Side-chain requirements of a nanobody against a dinitrogenase iron-molybdenum cofactor biosynthesis protein

The target was a dinitrogenase iron-molybdenum cofactor biosynthesis protein from Actinomycetota, or possibly one domain of it. The site comprised two helices, their adjoining loops and the amino terminus. All structures and binding effects described here were computed, and none was measured experimentally.

Target sequence: MKIAVTSRGPNASDPFDQRFGRAPYFLVYDTASDSWSAFDNTENKEAQSGAGIGAATKVAETGATTVITGHVGPKAERALQAAGIKIVLSTAQTVEEALKQHIEKK

Starting nanobody: QVQLVEYGGGSVQAGGYLRLSCVASGSLSGIVRTGWYRQAPGKERELVASITKYGITDYADSVKGRFTISRDNAKNTVYLQMNSLKPEDTAVYYCAAARIGDDPRTYWGQGTQVTVSS

Here is the predicted structure of the unmutated complex.
Amino acid sequence: MKIAVTSRGPNASDPFDQRFGRAPYFLVYDTASDSWSAFDNTENKEAQSGAGIGAATKVAETGATTVITGHVGPKAERALQAAGIKIVLSTAQTVEEALKQHIEKK
Amino acid sequence: QVQLVEYGGGSVQAGGYLRLSCVASGSLSGIVRTGWYRQAPGKERELVASITKYGITDYADSVKGRFTISRDNAKNTVYLQMNSLKPEDTAVYYCAAARIGDDPRTYWGQGTQVTVSS
């Protein structure tokens, strides 16, 4: 299972980013390999409009079926739902904390 | 605008195999992910496997190691190879394609029955 987390940096110890569309990175955790991959979202970070749609496209392209983030606008929500991506909201401080909280809840 | 047609469903004995196909037609340029869902009687529809337009796959834990999703971009076809079938795999299997962009949508096939008898 692949789980995407919105992040301010490329490492799992980096701060969690509460913004879905404008987070500079998506960190994808693969539970099968117990590994992280970083995906650059910086072009959407600077977008004047459409950041949520662009971000949803990037998450879908990573193969993730869950995204952990803080805020999702209505258009981004529709895009994620259409892609079959579950939205999990978090207020964790770091990416690895956000993932740990999700996994412990099952 | 997008039509999905499933092929390959049927009845097999436990331990058997089947291969499902999902052929897509229409306006495919916005499709970013295609997947297989299943729904058994009295249960909710669940994701079985998905594949992105770049070939990145994901699987439900219940089918990992037994099922393989793949795609043939030239034929606009997504396959599900189902090995080591169990009675609990009995369900209607649906192909679904996700469009993102200004008008995000999920397109669904009509479904194909898979029955695994013990």

Residues were numbered sequentially along each chain, without an antibody scheme. Initially, the binder's CDR2 lay against target M1, K2, E61, T62 and T65, CDR1 reached target G63 and A64, and CDR3 covered target T57, R78, A79, A82 and A83. Every substitution was made in the binder, on the best design so far.

The R33M+Y54R+D58T+I100N mutant was predicted to bind far worse. Binder R33 and D58 had supplied hydrogen bonds, while Y54 and I100 had packed against the target. No reliable pose remained, and the loss could not be assigned to one substitution.

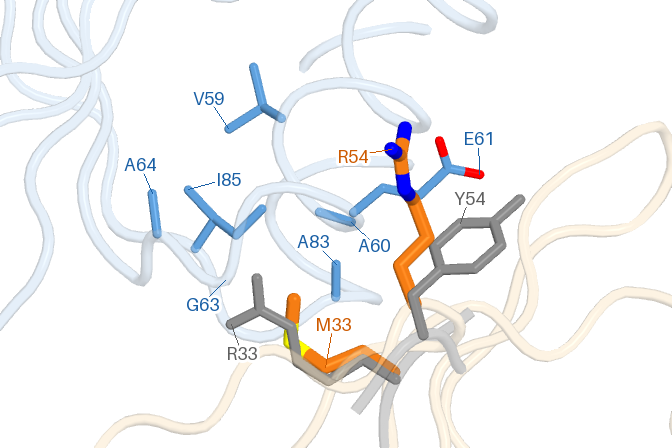
R33M and Y54R (old side chains gray, new orange) overlaid on the earlier pose near target E61, G63 and A64 (blue). Throughout, dashed lines are the polar contacts of just the one model drawn; the text follows the consensus of the predictions, so the two can differ.

Modelled binding after Y54R alone moved upward, and the substitution was kept. This CDR2 tyrosine had rested on target E61, whereas arginine made no lasting contact. Attraction to the nearby glutamate may have helped, but the contacts did not explain the gain.

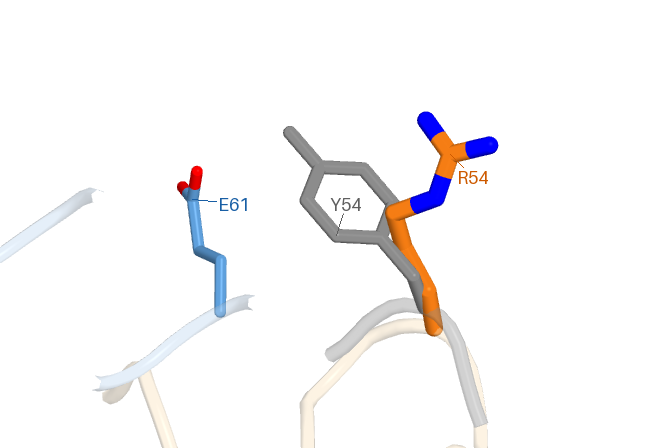
Y54R beside target E61.

I56T in CDR2 disfavored predicted binding. Isoleucine had packed against target T62, and the mutant could not be placed with confidence, suggesting that the smaller, more polar threonine covered this patch poorly.

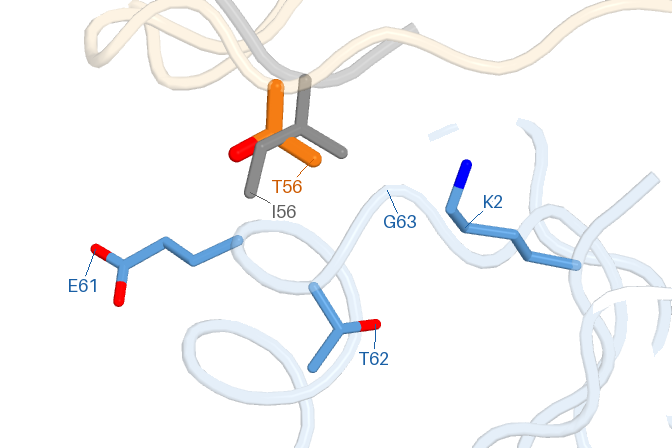
I56T near target K2 and T62.

The D58N+Y59K+A98F+P104L mutant was predicted to bind better and became the best design so far. In CDR2, N58 retained hydrogen bonds to target T65 and the K2 backbone and added one to the G63 backbone, plausibly because an amide can donate as well as accept. Binder K59 formed a main-chain hydrogen bond with target M1. In CDR3, F98 covered target A82, A83 and G84, where alanine had reached only A83, and L104 kept proline's contacts. Binder R33 also exchanged bonds to the target A60 and A64 backbones for one to G84. No single substitution could be credited.

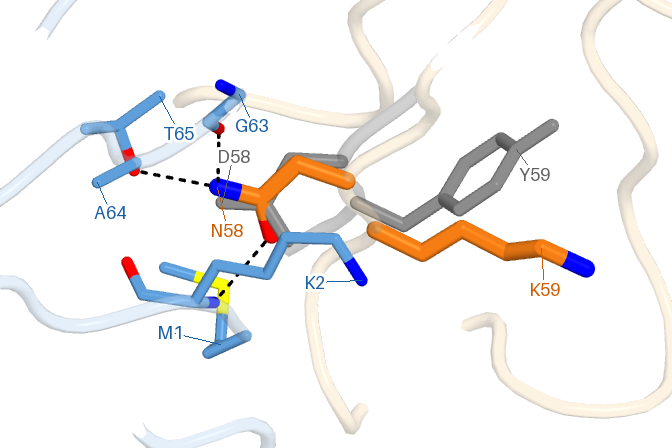
D58N and Y59K with target M1, K2, G63 and T65.

Computed binding after R33M+T52N+N58S+L104F fell sharply, and no dependable pose emerged. Methionine could not reproduce the hydrogen bonds from binder R33 to the target A83 and G84 backbones, although the other substitutions also altered contacting residues.

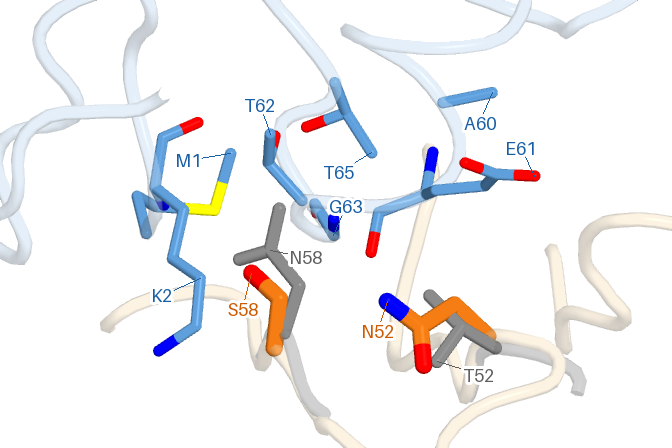
N58S and T52N overlaid on the earlier pose near target K2, E61 and G63.

S50D+T52I+N58E+L104Y strongly disfavored modelled binding and left the pose uncertain. It put acidic groups at binder positions 50 and 58, near target G63, where they may have faced backbone oxygens without being able to donate hydrogen bonds.

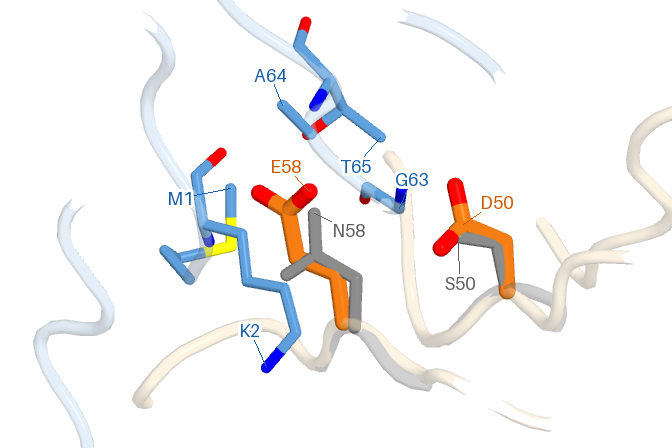
N58E and S50D overlaid on the earlier pose near target G63 and T65.

The R33L+T57L mutant was expected to bind far worse and had no reliable pose. Binder T57 bonded to target K2 through its backbone, which leucine also possesses, so losing the arginine's hydrogen bonds seemed the likelier cause.

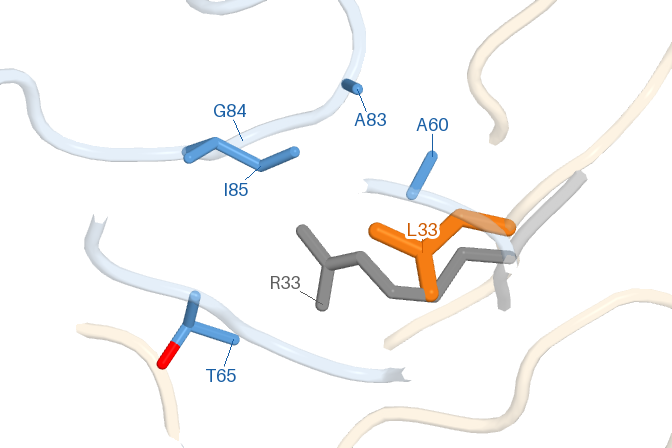
R33L near target A83 and G84.

Predicted binding after V32N+R33N in CDR1 dropped steeply. Valine's packing on target A60 and arginine's bonds to target A83 and G84 gave way to glancing contacts. Asparagine was probably too polar for the first role and too short for the second.

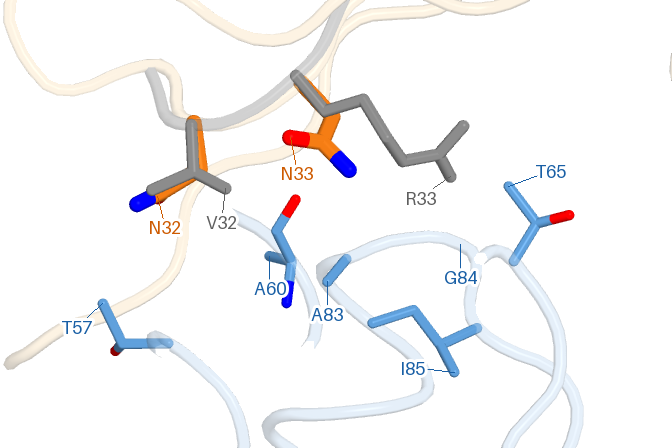
R33N and V32N near target A60, A83 and G84.

N58R in CDR2 weighed heavily against computed binding, and the pose became uncertain. Asparagine had fitted among target M1, K2, G63 and T65, a space that was probably too confined for a long, charged side chain.

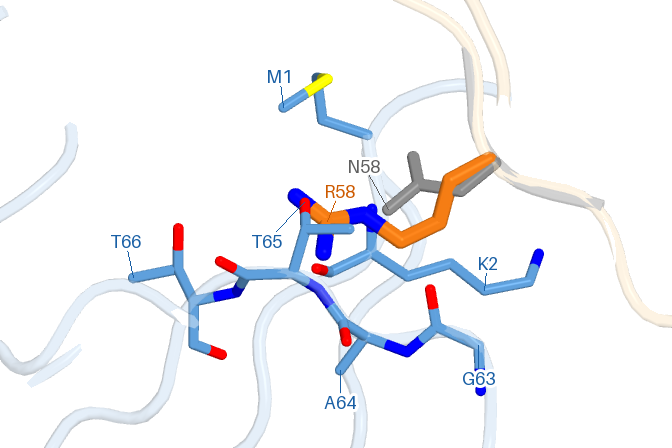
N58R overlaid on the earlier pose among target M1, K2, G63 and T65.

The R33Y mutant was predicted to bind far worse, with no trustworthy pose. This isolated the importance of the CDR1 arginine, whose flexible reach and multiple donors presumably suited the backbone oxygens of target A83 and G84 better than a rigid ring.

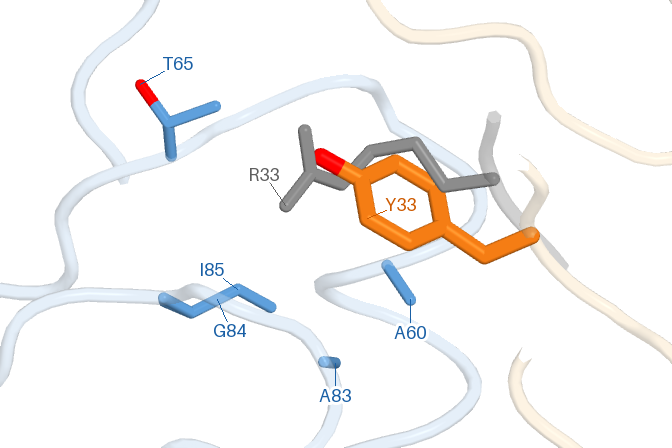
R33Y near target T65, A83 and G84.

Modelled binding after V32Y+I56R moved far downward, leaving no settled pose. Binder V32 had packed on target A60, and I56 on target K2 and T62. Either crowding by tyrosine or a positive charge beside the target lysine could have been responsible.

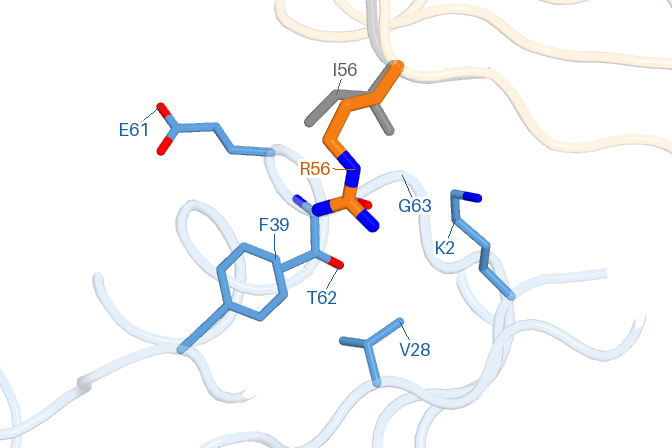
I56R overlaid on the earlier pose near target K2 and T62.

V32I+N58R+R99G+L104K strongly disfavored predicted binding and gave no reliable pose. N58R had done as much alone, so little could be learned about the others, including the lysine introduced near target R78.

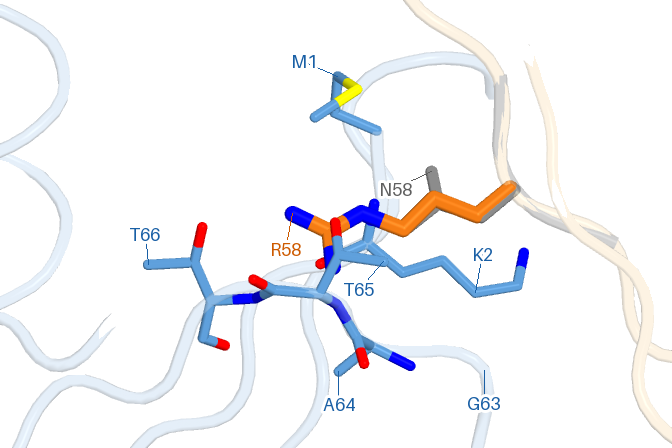
N58R overlaid on the earlier pose near target K2, G63 and T65.

The T52Q+N58H+F98L+T106I mutant was computed to bind far worse and could not be placed confidently. It enlarged two CDR2 residues facing target E61 and G63, and removed a ring and a hydroxyl from CDR3 beside target A82. Their effects were inseparable.

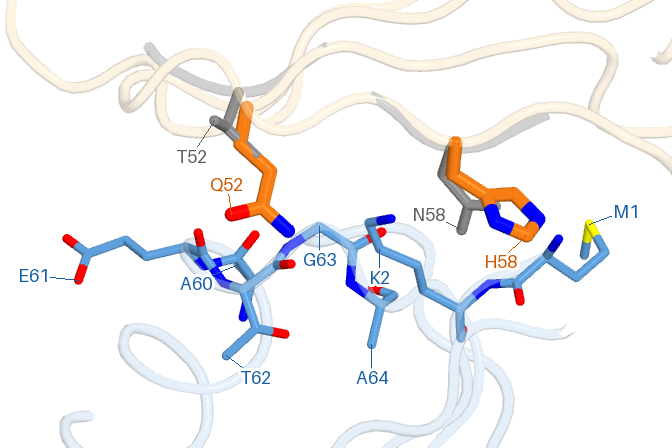
N58H and T52Q overlaid on the earlier pose near target E61 and G63.

Expected binding after F98M declined. Methionine still touched target A82 and A83 but missed G84, and binder L47 and K59 lost contacts with target M1. A flat ring apparently covered these small residues better and may have steadied the whole interface.

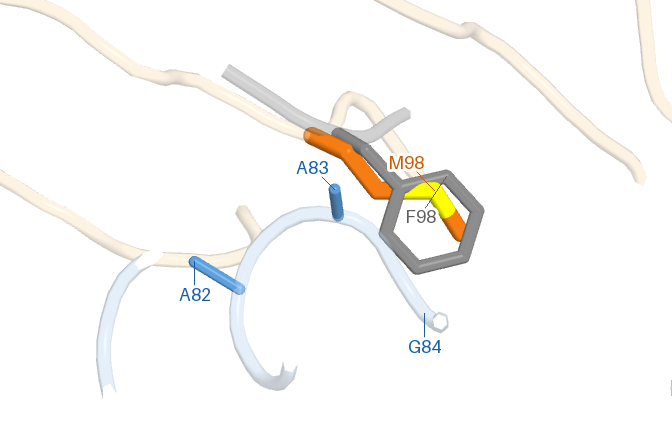
F98M against target A82, A83 and G84.

F98Y+L104Y in CDR3 disfavored modelled binding. Binder Y98 preserved phenylalanine's contacts, while Y104 held target A79 but traded R78 for I53, and framework L47 left target M1. Either the added hydroxyl at 98 or the bulk at 104 might have carried the cost.

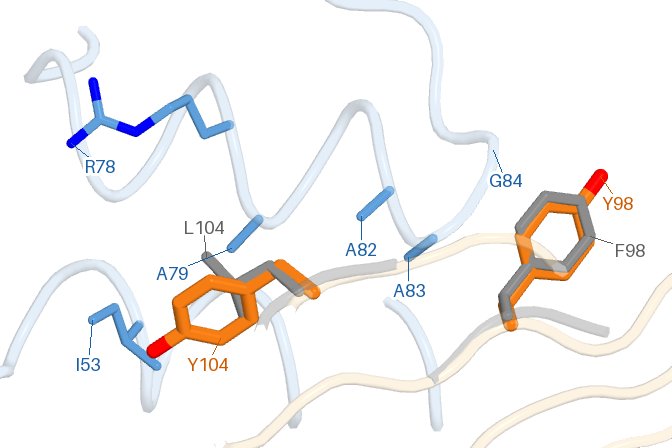
F98Y and L104Y with target I53, R78, A79 and A83.

The N58T+R105V mutant was predicted to bind about the same and was not kept. Binder T58 retained packing on target M1 and the bond to G63, but lost those to K2 and T65. Binder position 105 only grazed target A82 either way. A compact donor at 58 thus appeared sufficient in this pairing.

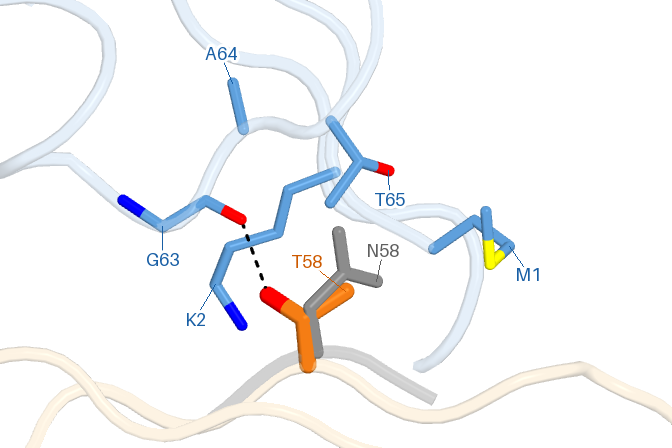
N58T among target M1, K2, G63 and T65.

Computed binding after I56T+F98A moved downward. Binder T56 lost target T62, A98 reached only target A83, and binder R33 swapped its bond to target G84 for one to A64. Both smaller side chains covered less surface, consistent with the earlier single substitutions.

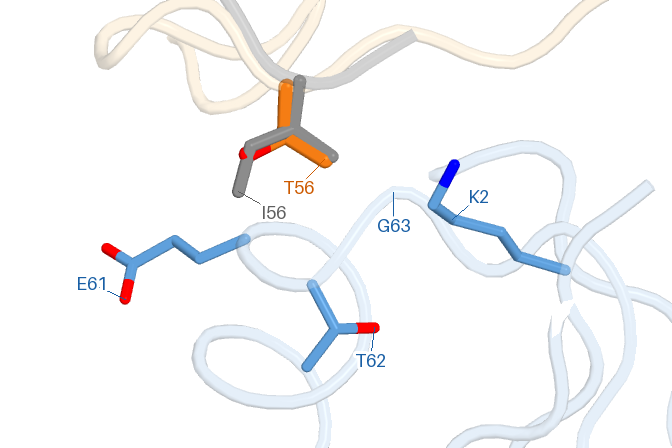
I56T beside target K2 and T62.

K53R+T106S favored predicted binding and was carried forward. Neither residue at binder position 53 made steady contact, and S106 lost threonine's hydrogen bond to target A82. Binder R33 gained packing on target T65, and I100 on target A83, so any benefit seemed indirect. The local contacts did not explain it.

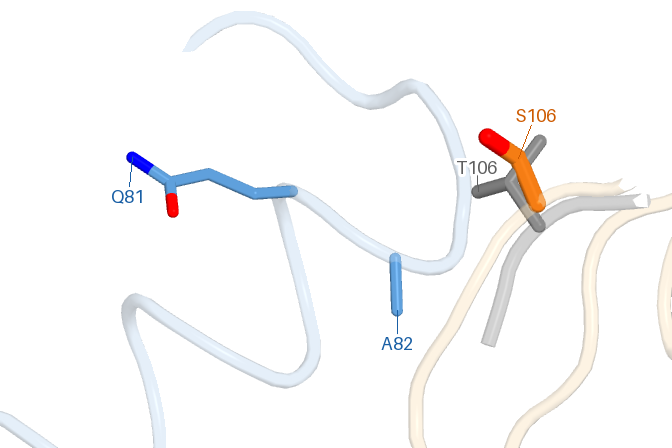
T106S near target Q81 and A82.

The G30S+K59Y+L104P+R105K mutant was predicted to bind worse. Binder Y59 kept the main-chain bond to target M1, and positions 30 and 105 remained peripheral. Proline at 104 touched target A82 instead of R78, while binder F98 lost target A82 and R33 lost target T65. This hinted that leucine seated CDR3 better, although it was not tested alone.

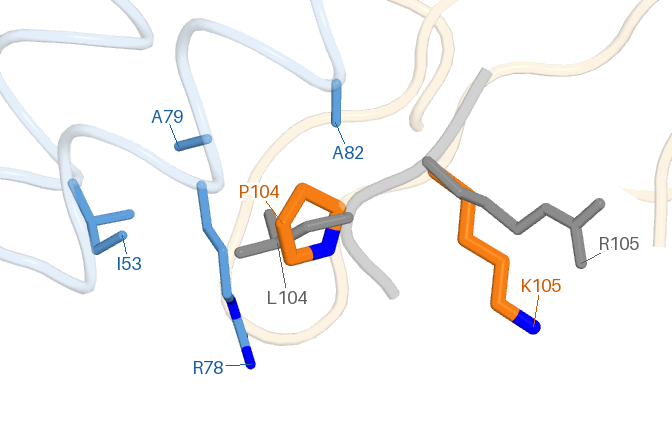
L104P and R105K near target R78, A79 and A82.

The best design overall carried K53R+Y54R+D58N+Y59K+A98F+P104L+T106S. It was predicted to bind far better than the starting nanobody, with a confidently modelled interface.

Final design: QVQLVEYGGGSVQAGGYLRLSCVASGSLSGIVRTGWYRQAPGKERELVASITRRGITNKADSVKGRFTISRDNAKNTVYLQMNSLKPEDTAVYYCAAFRIGDDLRSYWGQGTQVTVSS

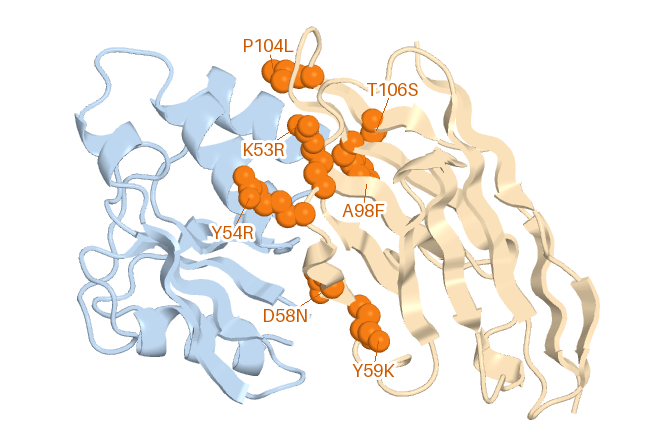
The final complex, with the target pale blue, the binder pale orange and the substituted side chains as orange spheres.

Overall, the predictions favored a binder that paired with exposed target backbone and covered small residues with nonpolar side chains. Binder position 33 called for arginine to reach target A83 and G84, and position 98 for phenylalanine over target A82 to G84. Position 58 suited a compact hydrogen-bond donor toward target G63, flanked by main-chain bonds from binder 57 and 59 to target K2 and M1. Isoleucine was favored at binder 56, against target K2 and T62. Binder V32, T52, I100 and L104 completed the packing, although their individual roles were not isolated, and the preferred arginines at 53 and 54 made no steady contact. The predictions argued against replacing binder R33, placing a long, charged residue at 58, or exchanging I56 and F98 for side chains that covered less of the target.